Binder variants against a bacterial N-acetyltransferase domain-containing protein

The target is an N-acetyltransferase domain-containing protein from Bacteria.

Target sequence: MTGGRRVARAEAQHVPAIVGLLADDHLGSGRERAGDDPAYASAFERIDADPHQLLVVVLDPDDEVVGTLQLSFIAGLSRGGALRSQIESVRVASSQRGSGLGTTLFEWAIEYSRSHGAALVQLTTDKSRPEAKAFYERLGFVASHEGMKLAL

Starting minibinder sequence: MEEDLFEFEDGTAYIVYRGPEADELAEEIFRRGPEEAERLARAAARALRRRPDGRRVIILVPGPDGRRRRVEVEIERDPDSGRRRVRVRFER

Predicted complex (target, then binder):
Amino acid sequence: MTGGRRVARAEAQHVPAIVGLLADDHLGSGRERAGDDPAYASAFERIDADPHQLLVVVLDPDDEVVGTLQLSFIAGLSRGGALRSQIESVRVASSQRGSGLGTTLFEWAIEYSRSHGAALVQLTTDKSRPEAKAFYERLGFVASHEGMKLAL
Amino acid sequence: MEEDLFEFEDGTAYIVYRGPEADELAEEIFRRGPEEAERLARAAARALRRRPDGRRVIILVPGPDGRRRRVEVEIERDPDSGRRRVRVRFER
Repeated sequence: MTGGRRVARAEAQHVPAIVGLLADDHLGSGRERAGDDPAYASAFERIDADPHQLLVVVLDPDDEVVGTLQLSFIAGLSRGGALRSQIESVRVASSQRGSGLGTTLFEWAIEYSRSHGAALVQLTTDKSRPEAKAFYERLGFVASHEGMKLAL
Repeated sequence: MEEDLFEFEDGTAYIVYRGPEADELAEEIFRRGPEEAERLARAAARALRRRPDGRRVIILVPGPDGRRRRVEVEIERDPDSGRRRVRVRFER
């Protein structure tokens, strides 16, 4: 059945639901605080104030949050000054498993990035999840680089 | 055939077709051209709550190399005459 789901810029009132989605992932379980923790409100304010950041929610017809995704737009000199975007923090509510929402949300993000000037969309994925790599490759991503992280 | 319909806050609608029958739909859109794309875009627009004077509908269908093909349908309404103007653009 076709759903009239809506992608909207996240507002402060959505933050607890977004944090709930982040915590509901088994890989993210235990890393998140309670959704009303002031740290999340402060982080949201920083994201909301940054014109190069876009945090979105997916709302079902009852205006319940069923998904989230964050885009960062990154300027650089390489590749002729091409703008690139980065997809992060993608979560879909467990109630939406099997609905294809995850695929659709990525495809939306790619098209949104293109229509807003990005020549390149990037993401990172945990090396321990090889099925995730296949999923991204079907969307057109190429695993061309190594992601390096240093905890501080 | 599975489909997902999104609307972003600027009124742009996104409709993504997936599943076994979406390959046939993609062929139909590219074979019949603008008429089929316009039909789908109008059906998508009727399913949405917003009624802007102009709307862009992005139709994403399967492509031959596993990438989605994109068809853009712009529907504009002349506020003086009430006539609608439809432009269809096919992208690979």

All structures and binding effects described here are computed predictions, and none has been measured.

The first mutant carries Phe6Asp in strand 1 of the starting binder, which serves as the template. It is predicted to diminish binding. Binder Phe6 lies against target Arg5, Val7, Leu101, Thr104 and Trp108, a largely nonpolar surface where burying a carboxylate is probably costly. The mutant cannot be placed reliably on the target, so its own contacts are unknown.

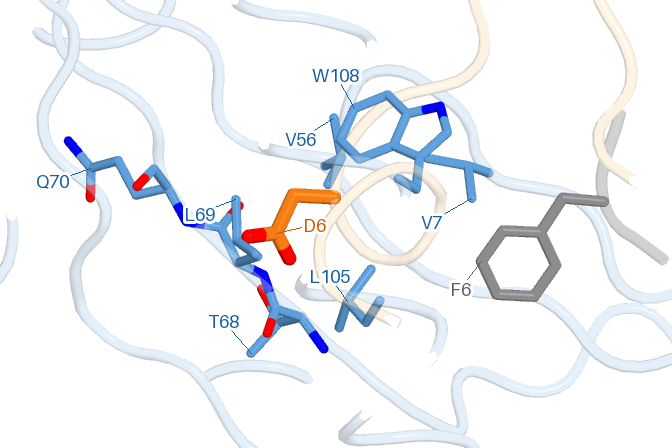
Phe6Asp overlaid on the template's pose near target Val7, Leu105 and Trp108, with the old side chain gray, the new one orange and target residues blue. Dashes in these pictures mark polar contacts in a single prediction; a bond that most other predictions lack is treated as absent in the text.

For Phe6Ser + Glu7Arg, both in strand 1, the predicted effect is negative, and the binding mode is uncertain. Serine is presumably too small and polar to cover the surface under Phe6. Binder Glu7 pairs with target Val7 through backbone atoms, which arginine could also supply, but the two replacements cannot be judged separately.

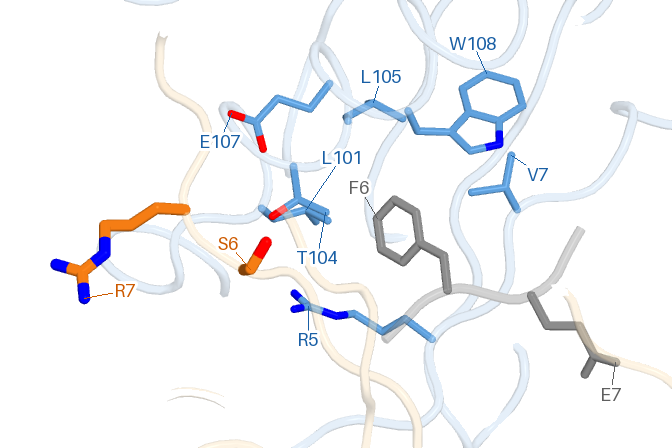
Phe6Ser + Glu7Arg overlaid on the template's pose, with target Arg5, Val7, Thr104 and Trp108.

Leu5Phe + Ala45Glu leaves predicted binding about the same, and the template is kept. In strand 1, Leu5 only grazes the target's N-terminal residues, and the phenylalanine settles against target Gly3. Position 45, in helix 2, makes no lasting contact in either form. Contacts added elsewhere, including a salt bridge from binder Glu9 to target Arg9, bring no net benefit.

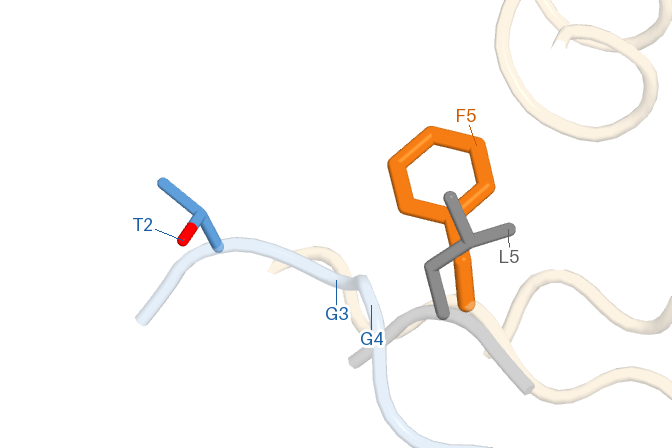
Leu5Phe beside target Thr2, Gly3 and Gly4.

Glu9Asp + Val16Ile is predicted to boost binding and becomes the template. In the loop after strand 1, Glu9 rests against target Arg9, whereas the shorter aspartate touches target Ala8 and hydrogen bonds to the Arg9 backbone. In strand 2, the larger isoleucine trades valine's contact with target Thr104 for one with Glu107. Binder Arg70 also gains a hydrogen bond to target Ser115. Either replacement, or both, may improve the fit.

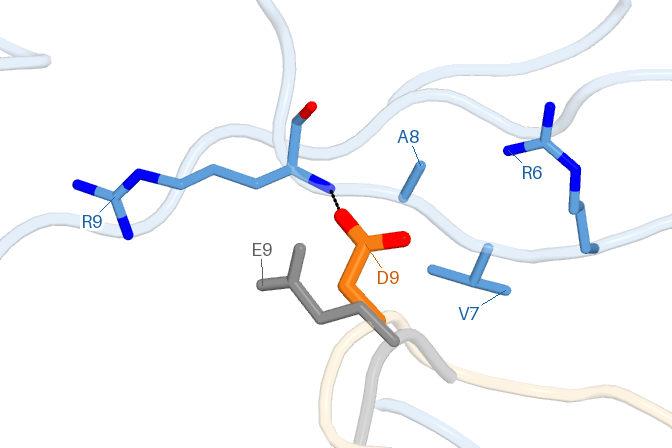
Glu9Asp beside target Val7, Ala8 and Arg9.

Leu5Phe + Ile16Pro has a strongly negative predicted effect, and no dependable model of the complex emerges. Proline lacks the amide hydrogen used in strand pairing, so it may distort strand 2 as well as remove the isoleucine that meets target Glu107. It is the likelier cause, since Leu5Phe is tolerated alongside Ala45Glu, although neither replacement is tested alone.

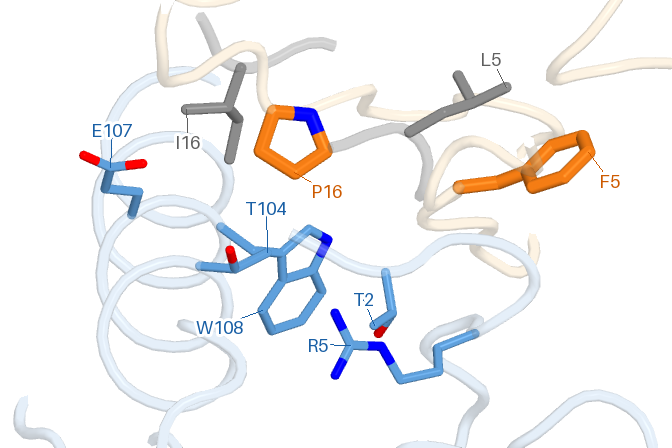
Leu5Phe + Ile16Pro with target Thr2, Arg5, Thr104 and Glu107.

Tyr14Arg, in strand 2, is predicted to diminish binding greatly. The template's tyrosine lies against Trp108 and Glu111 on a target helix. Although arginine could in principle pair with that glutamate, the mutant finds no well-defined position on the target. This suggests that a flexible, charged chain cannot stand in for the packing of the flat ring.

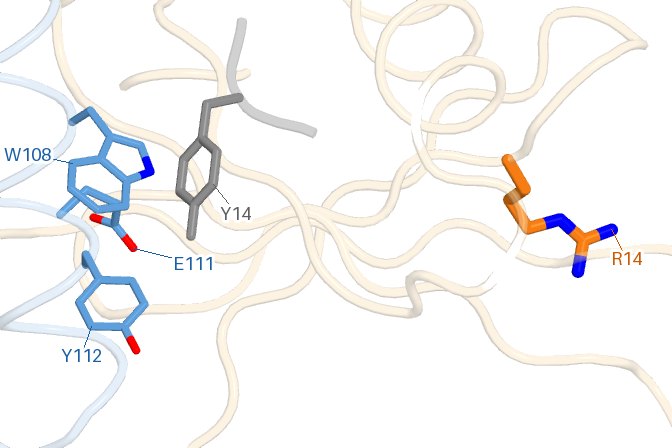
Tyr14Arg overlaid on the template's pose, with target Trp108, Glu111 and Tyr112.

With Arg70Ser, in strand 4, the predicted effect is neutral, and the template stays. Binder Arg70 forms a salt bridge with target Glu111 and a hydrogen bond with Ser115, but also sits against the like-charged target Arg114. Serine exchanges all of this for a hydrogen bond to Arg114. Lost attraction and relieved repulsion may roughly cancel.

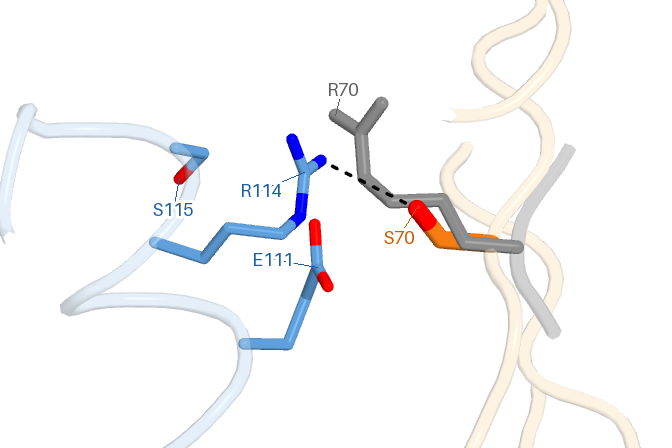
Arg70Ser facing target Glu111, Arg114 and Ser115.

Arg68Ala, on the same strand, makes little difference to predicted binding and is not carried forward. Alanine hardly reaches target Glu107, with which the arginine forms a salt bridge. Binder Arg18 also loses its bridge to Glu107, while binder Leu60 gains contact with that residue and Arg18 with target Thr103. These ion pairs may contribute little, or the new packing may compensate.

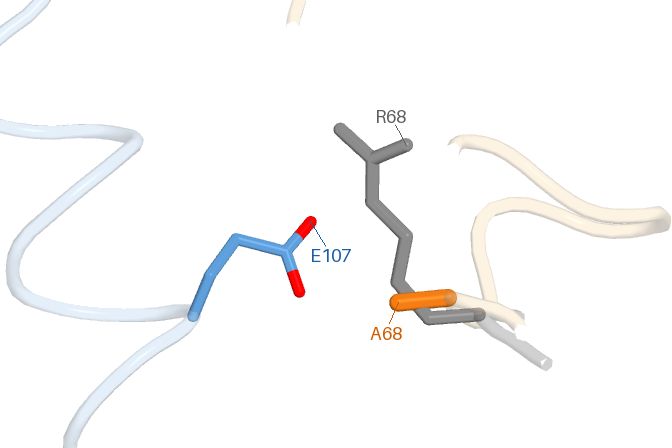
Arg68Ala opposite target Glu107.

The strand 1 mutant Leu5Met + Phe8Asp is predicted to diminish binding. Binder Phe8 fills a hydrophobic patch formed by target Val7, Ala8, Leu54, Trp108 and Tyr112, of which aspartate reaches only Trp108. Methionine at position 5 remains as peripheral as leucine. The contacts therefore point to the loss of the ring, though the pair does not isolate it.

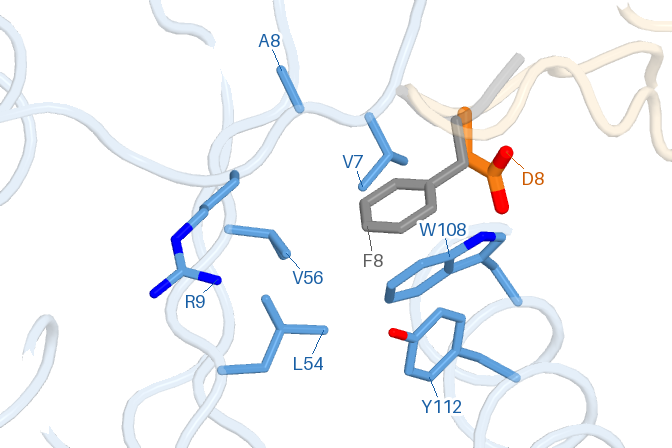
Phe8Asp among target Val7, Ala8, Leu54, Trp108 and Tyr112.

For Asp4His + Arg50Met, the predicted effect is positive, and both replacements enter the template. In strand 1, histidine gives up the aspartate's salt bridge to target Arg5, keeps its packing and hydrogen bond with target Thr104, and adds contact with Gly100. Binder Arg18 now hydrogen bonds to the backbone of target Gly100 and leans on Thr103. A closer fit at the start of this target helix may outweigh the lost ion pair. Loop position 50 has no persistent target contact before or after, but an indirect contribution remains possible.

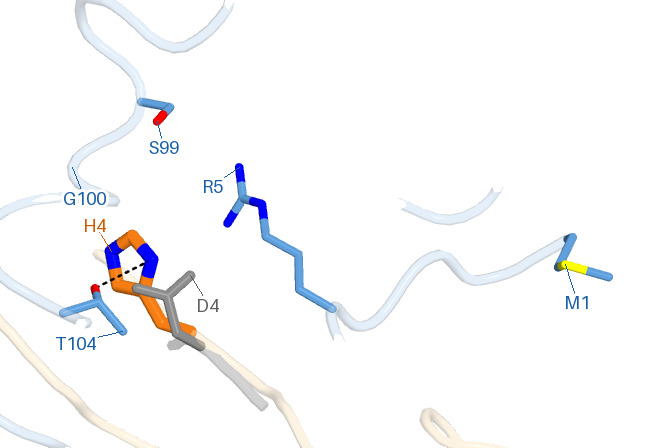
Asp4His near target Arg5, Gly100 and Thr104.

Phe8Met + Ala47Trp has a negative predicted effect. Methionine retains the ring's contacts with target Val7 and Trp108 but loses Ala8 and Tyr112, which suggests that this patch needs breadth as well as hydrophobicity. In helix 2, Ala47 just brushes target Thr2, and the tryptophan makes no stable contact. Its share in the outcome is unresolved.

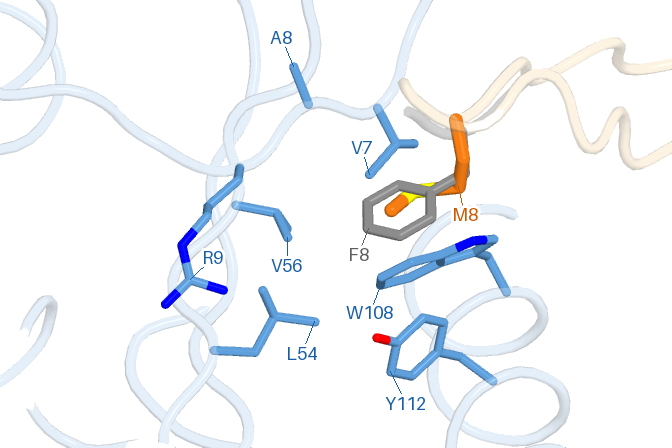
Phe8Met among target Val7, Ala8, Trp108 and Tyr112.

Phe6Leu, in strand 1, is predicted to boost binding and gives the next template. Leucine keeps contact with target Val7 and Trp108 while releasing Arg5 and Thr104, and nearby binder Phe8 now reaches target Val56. Taken with the aspartate and serine mutants, this suggests that position 6 needs a nonpolar side chain, and that a more compact one lets Phe8 seat better.

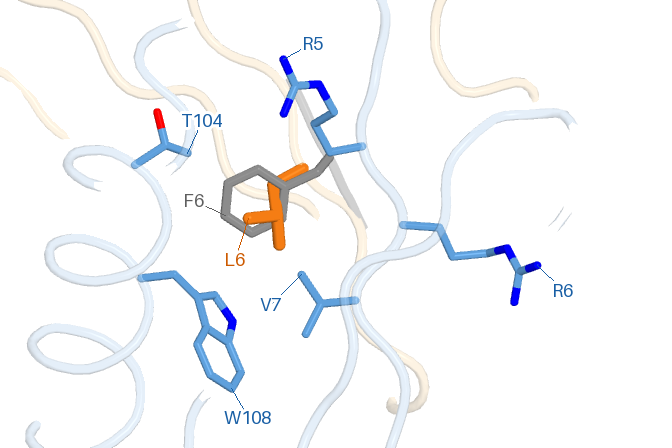
Phe6Leu with target Arg5, Val7, Thr104 and Trp108.

Phe8Tyr + Gly66His is predicted to leave binding essentially unchanged, so the template stands. Tyrosine preserves the contacts with target Val7, Ala8, Trp108 and Tyr112, though not those with Leu54 and Val56. In the loop before strand 4, histidine rests on target Arg138, which glycine scarcely touches. Both replacements seem tolerated, although a gain at one site could mask a loss at the other.

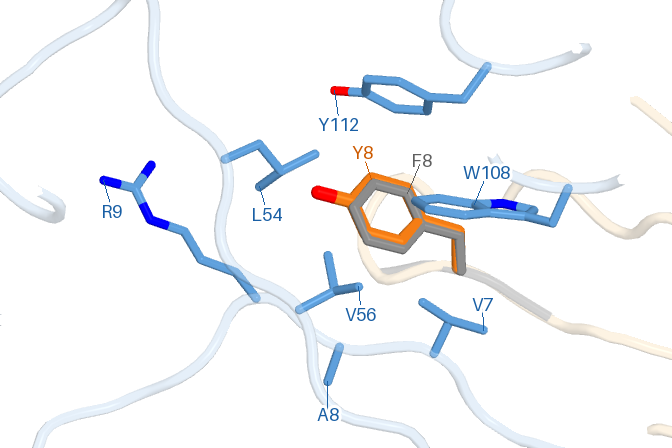
Phe8Tyr among target Val7, Leu54, Val56, Trp108 and Tyr112.

In strand 2, Tyr14Trp + Ile16Glu is predicted to diminish binding sharply. No reliable bound arrangement is available, so any explanation rests on the template. There, binder Ile16 lies against target Glu107, which would probably repel a glutamate, and tryptophan may be too bulky for the space Tyr14 occupies beside target Trp108 and Glu111. Either could account for the result.

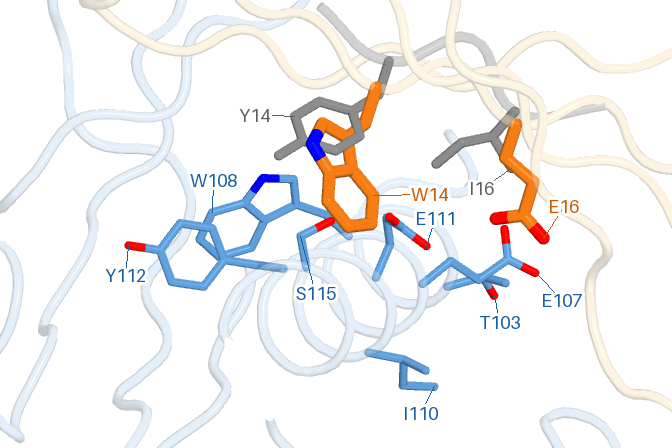
Tyr14Trp + Ile16Glu overlaid on the template's pose, with target Glu107, Trp108 and Glu111.

Leu6Phe + Asp9Glu restores the starting residues at both positions, and its predicted effect is negative. Phenylalanine touches more of the target than leucine, adding Arg5, Leu101, Thr104 and Leu105, yet binder Phe8 loses target Val56. Glutamate keeps the aspartate's hydrogen bonds to the target backbone but shifts its packing from Ala8 to Arg9. The outcome agrees with that of Phe6Leu alone, and shows that a wider footprint need not mean stronger predicted binding.

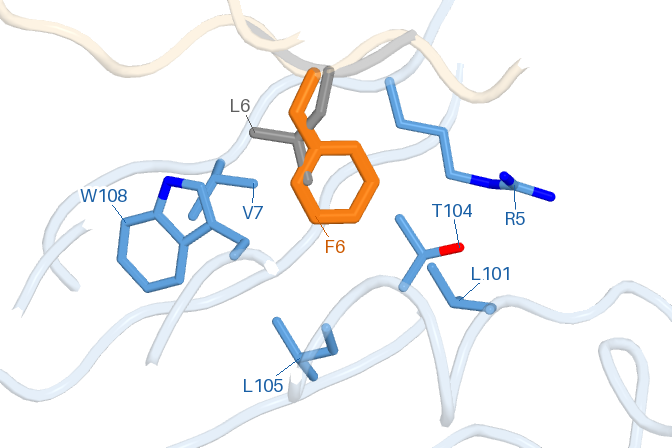
Leu6Phe with target Arg5, Val7, Leu101, Thr104, Leu105 and Trp108.

Asp9Phe + Tyr14Leu produces a large negative predicted effect. The new loop phenylalanine spreads over target Val7, Ala8, Arg9, Leu54, Trp108 and Tyr112, while binder Phe8 loses its hold on Val7, Ala8 and Leu54, as though the rings compete for one patch. The hydrogen bonds from position 9 to the target backbone disappear. In strand 2, leucine keeps the tyrosine's contact with target Trp108 but misses Glu111, so both replacements may contribute.

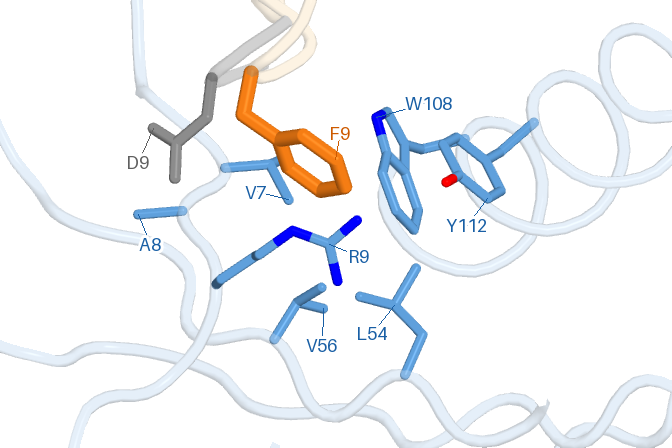
Asp9Phe among target Val7, Ala8, Arg9, Leu54, Trp108 and Tyr112.

The loop replacement Gly66Val is predicted to diminish binding severely. Glycine only skims target Arg138, Leu139 and Gly140, and the mutant's placement is uncertain, so the contacts do not explain the loss. Because histidine appears tolerated here, size alone is an unlikely cause. The beta-branched valine may instead be incompatible with the loop's backbone shape.

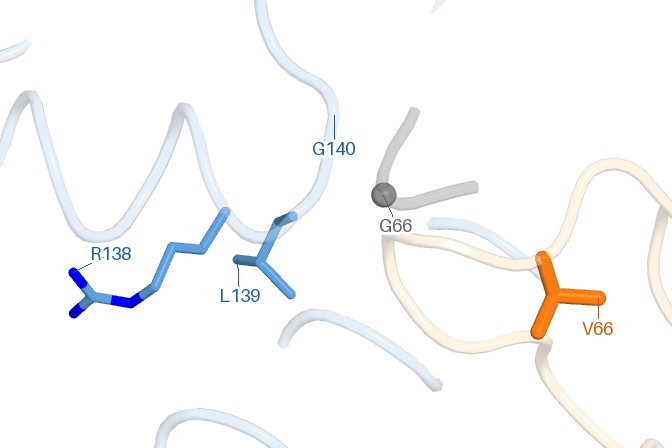
Gly66Val overlaid on the template's pose, with target Arg138, Leu139 and Gly140.

The best design in the series is the last template, Asp4His + Phe6Leu + Glu9Asp + Val16Ile + Arg50Met. Together, these replacements are predicted to boost binding greatly over the starting binder, and the interface is modelled with confidence.

Final sequence: MEEHLLEFDDGTAYIIYRGPEADELAEEIFRRGPEEAERLARAAARALRMRPDGRRVIILVPGPDGRRRRVEVEIERDPDSGRRRVRVRFER

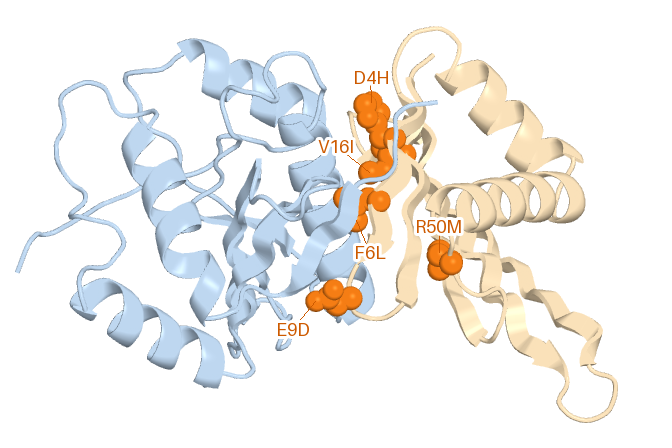
The final complex, with the target pale blue, the binder pale orange and the side chains that differ from the start as orange spheres.

The predictions favor a binder that pairs its first strand and the following loop with the target's Arg5 to Arg9 strand, through backbone hydrogen bonds from binder positions 5, 7 and 9, and that gathers hydrophobic side chains around target Trp108. The preferred binder residues are a compact leucine at position 6, an aromatic ring at position 8 spanning target Val7 and Tyr112, and tyrosine at position 14. Aspartate at position 9, isoleucine at 16 and histidine at 4 also belong to favored mutants, though each arrives with a second replacement, and His4 keeps no steady contact in the final model.

Salt bridges to target Glu107 and Glu111 appear less decisive, since binder Arg68 or Arg70 can be replaced singly at little predicted cost. The predictions disfavor small polar or acidic residues at binder positions 6 and 8, arginine at 14 and valine at 66. With less certainty, because the evidence comes from paired replacements, they also argue against methionine at 8, a competing ring at 9, leucine or tryptophan at 14, and proline or glutamate at 16.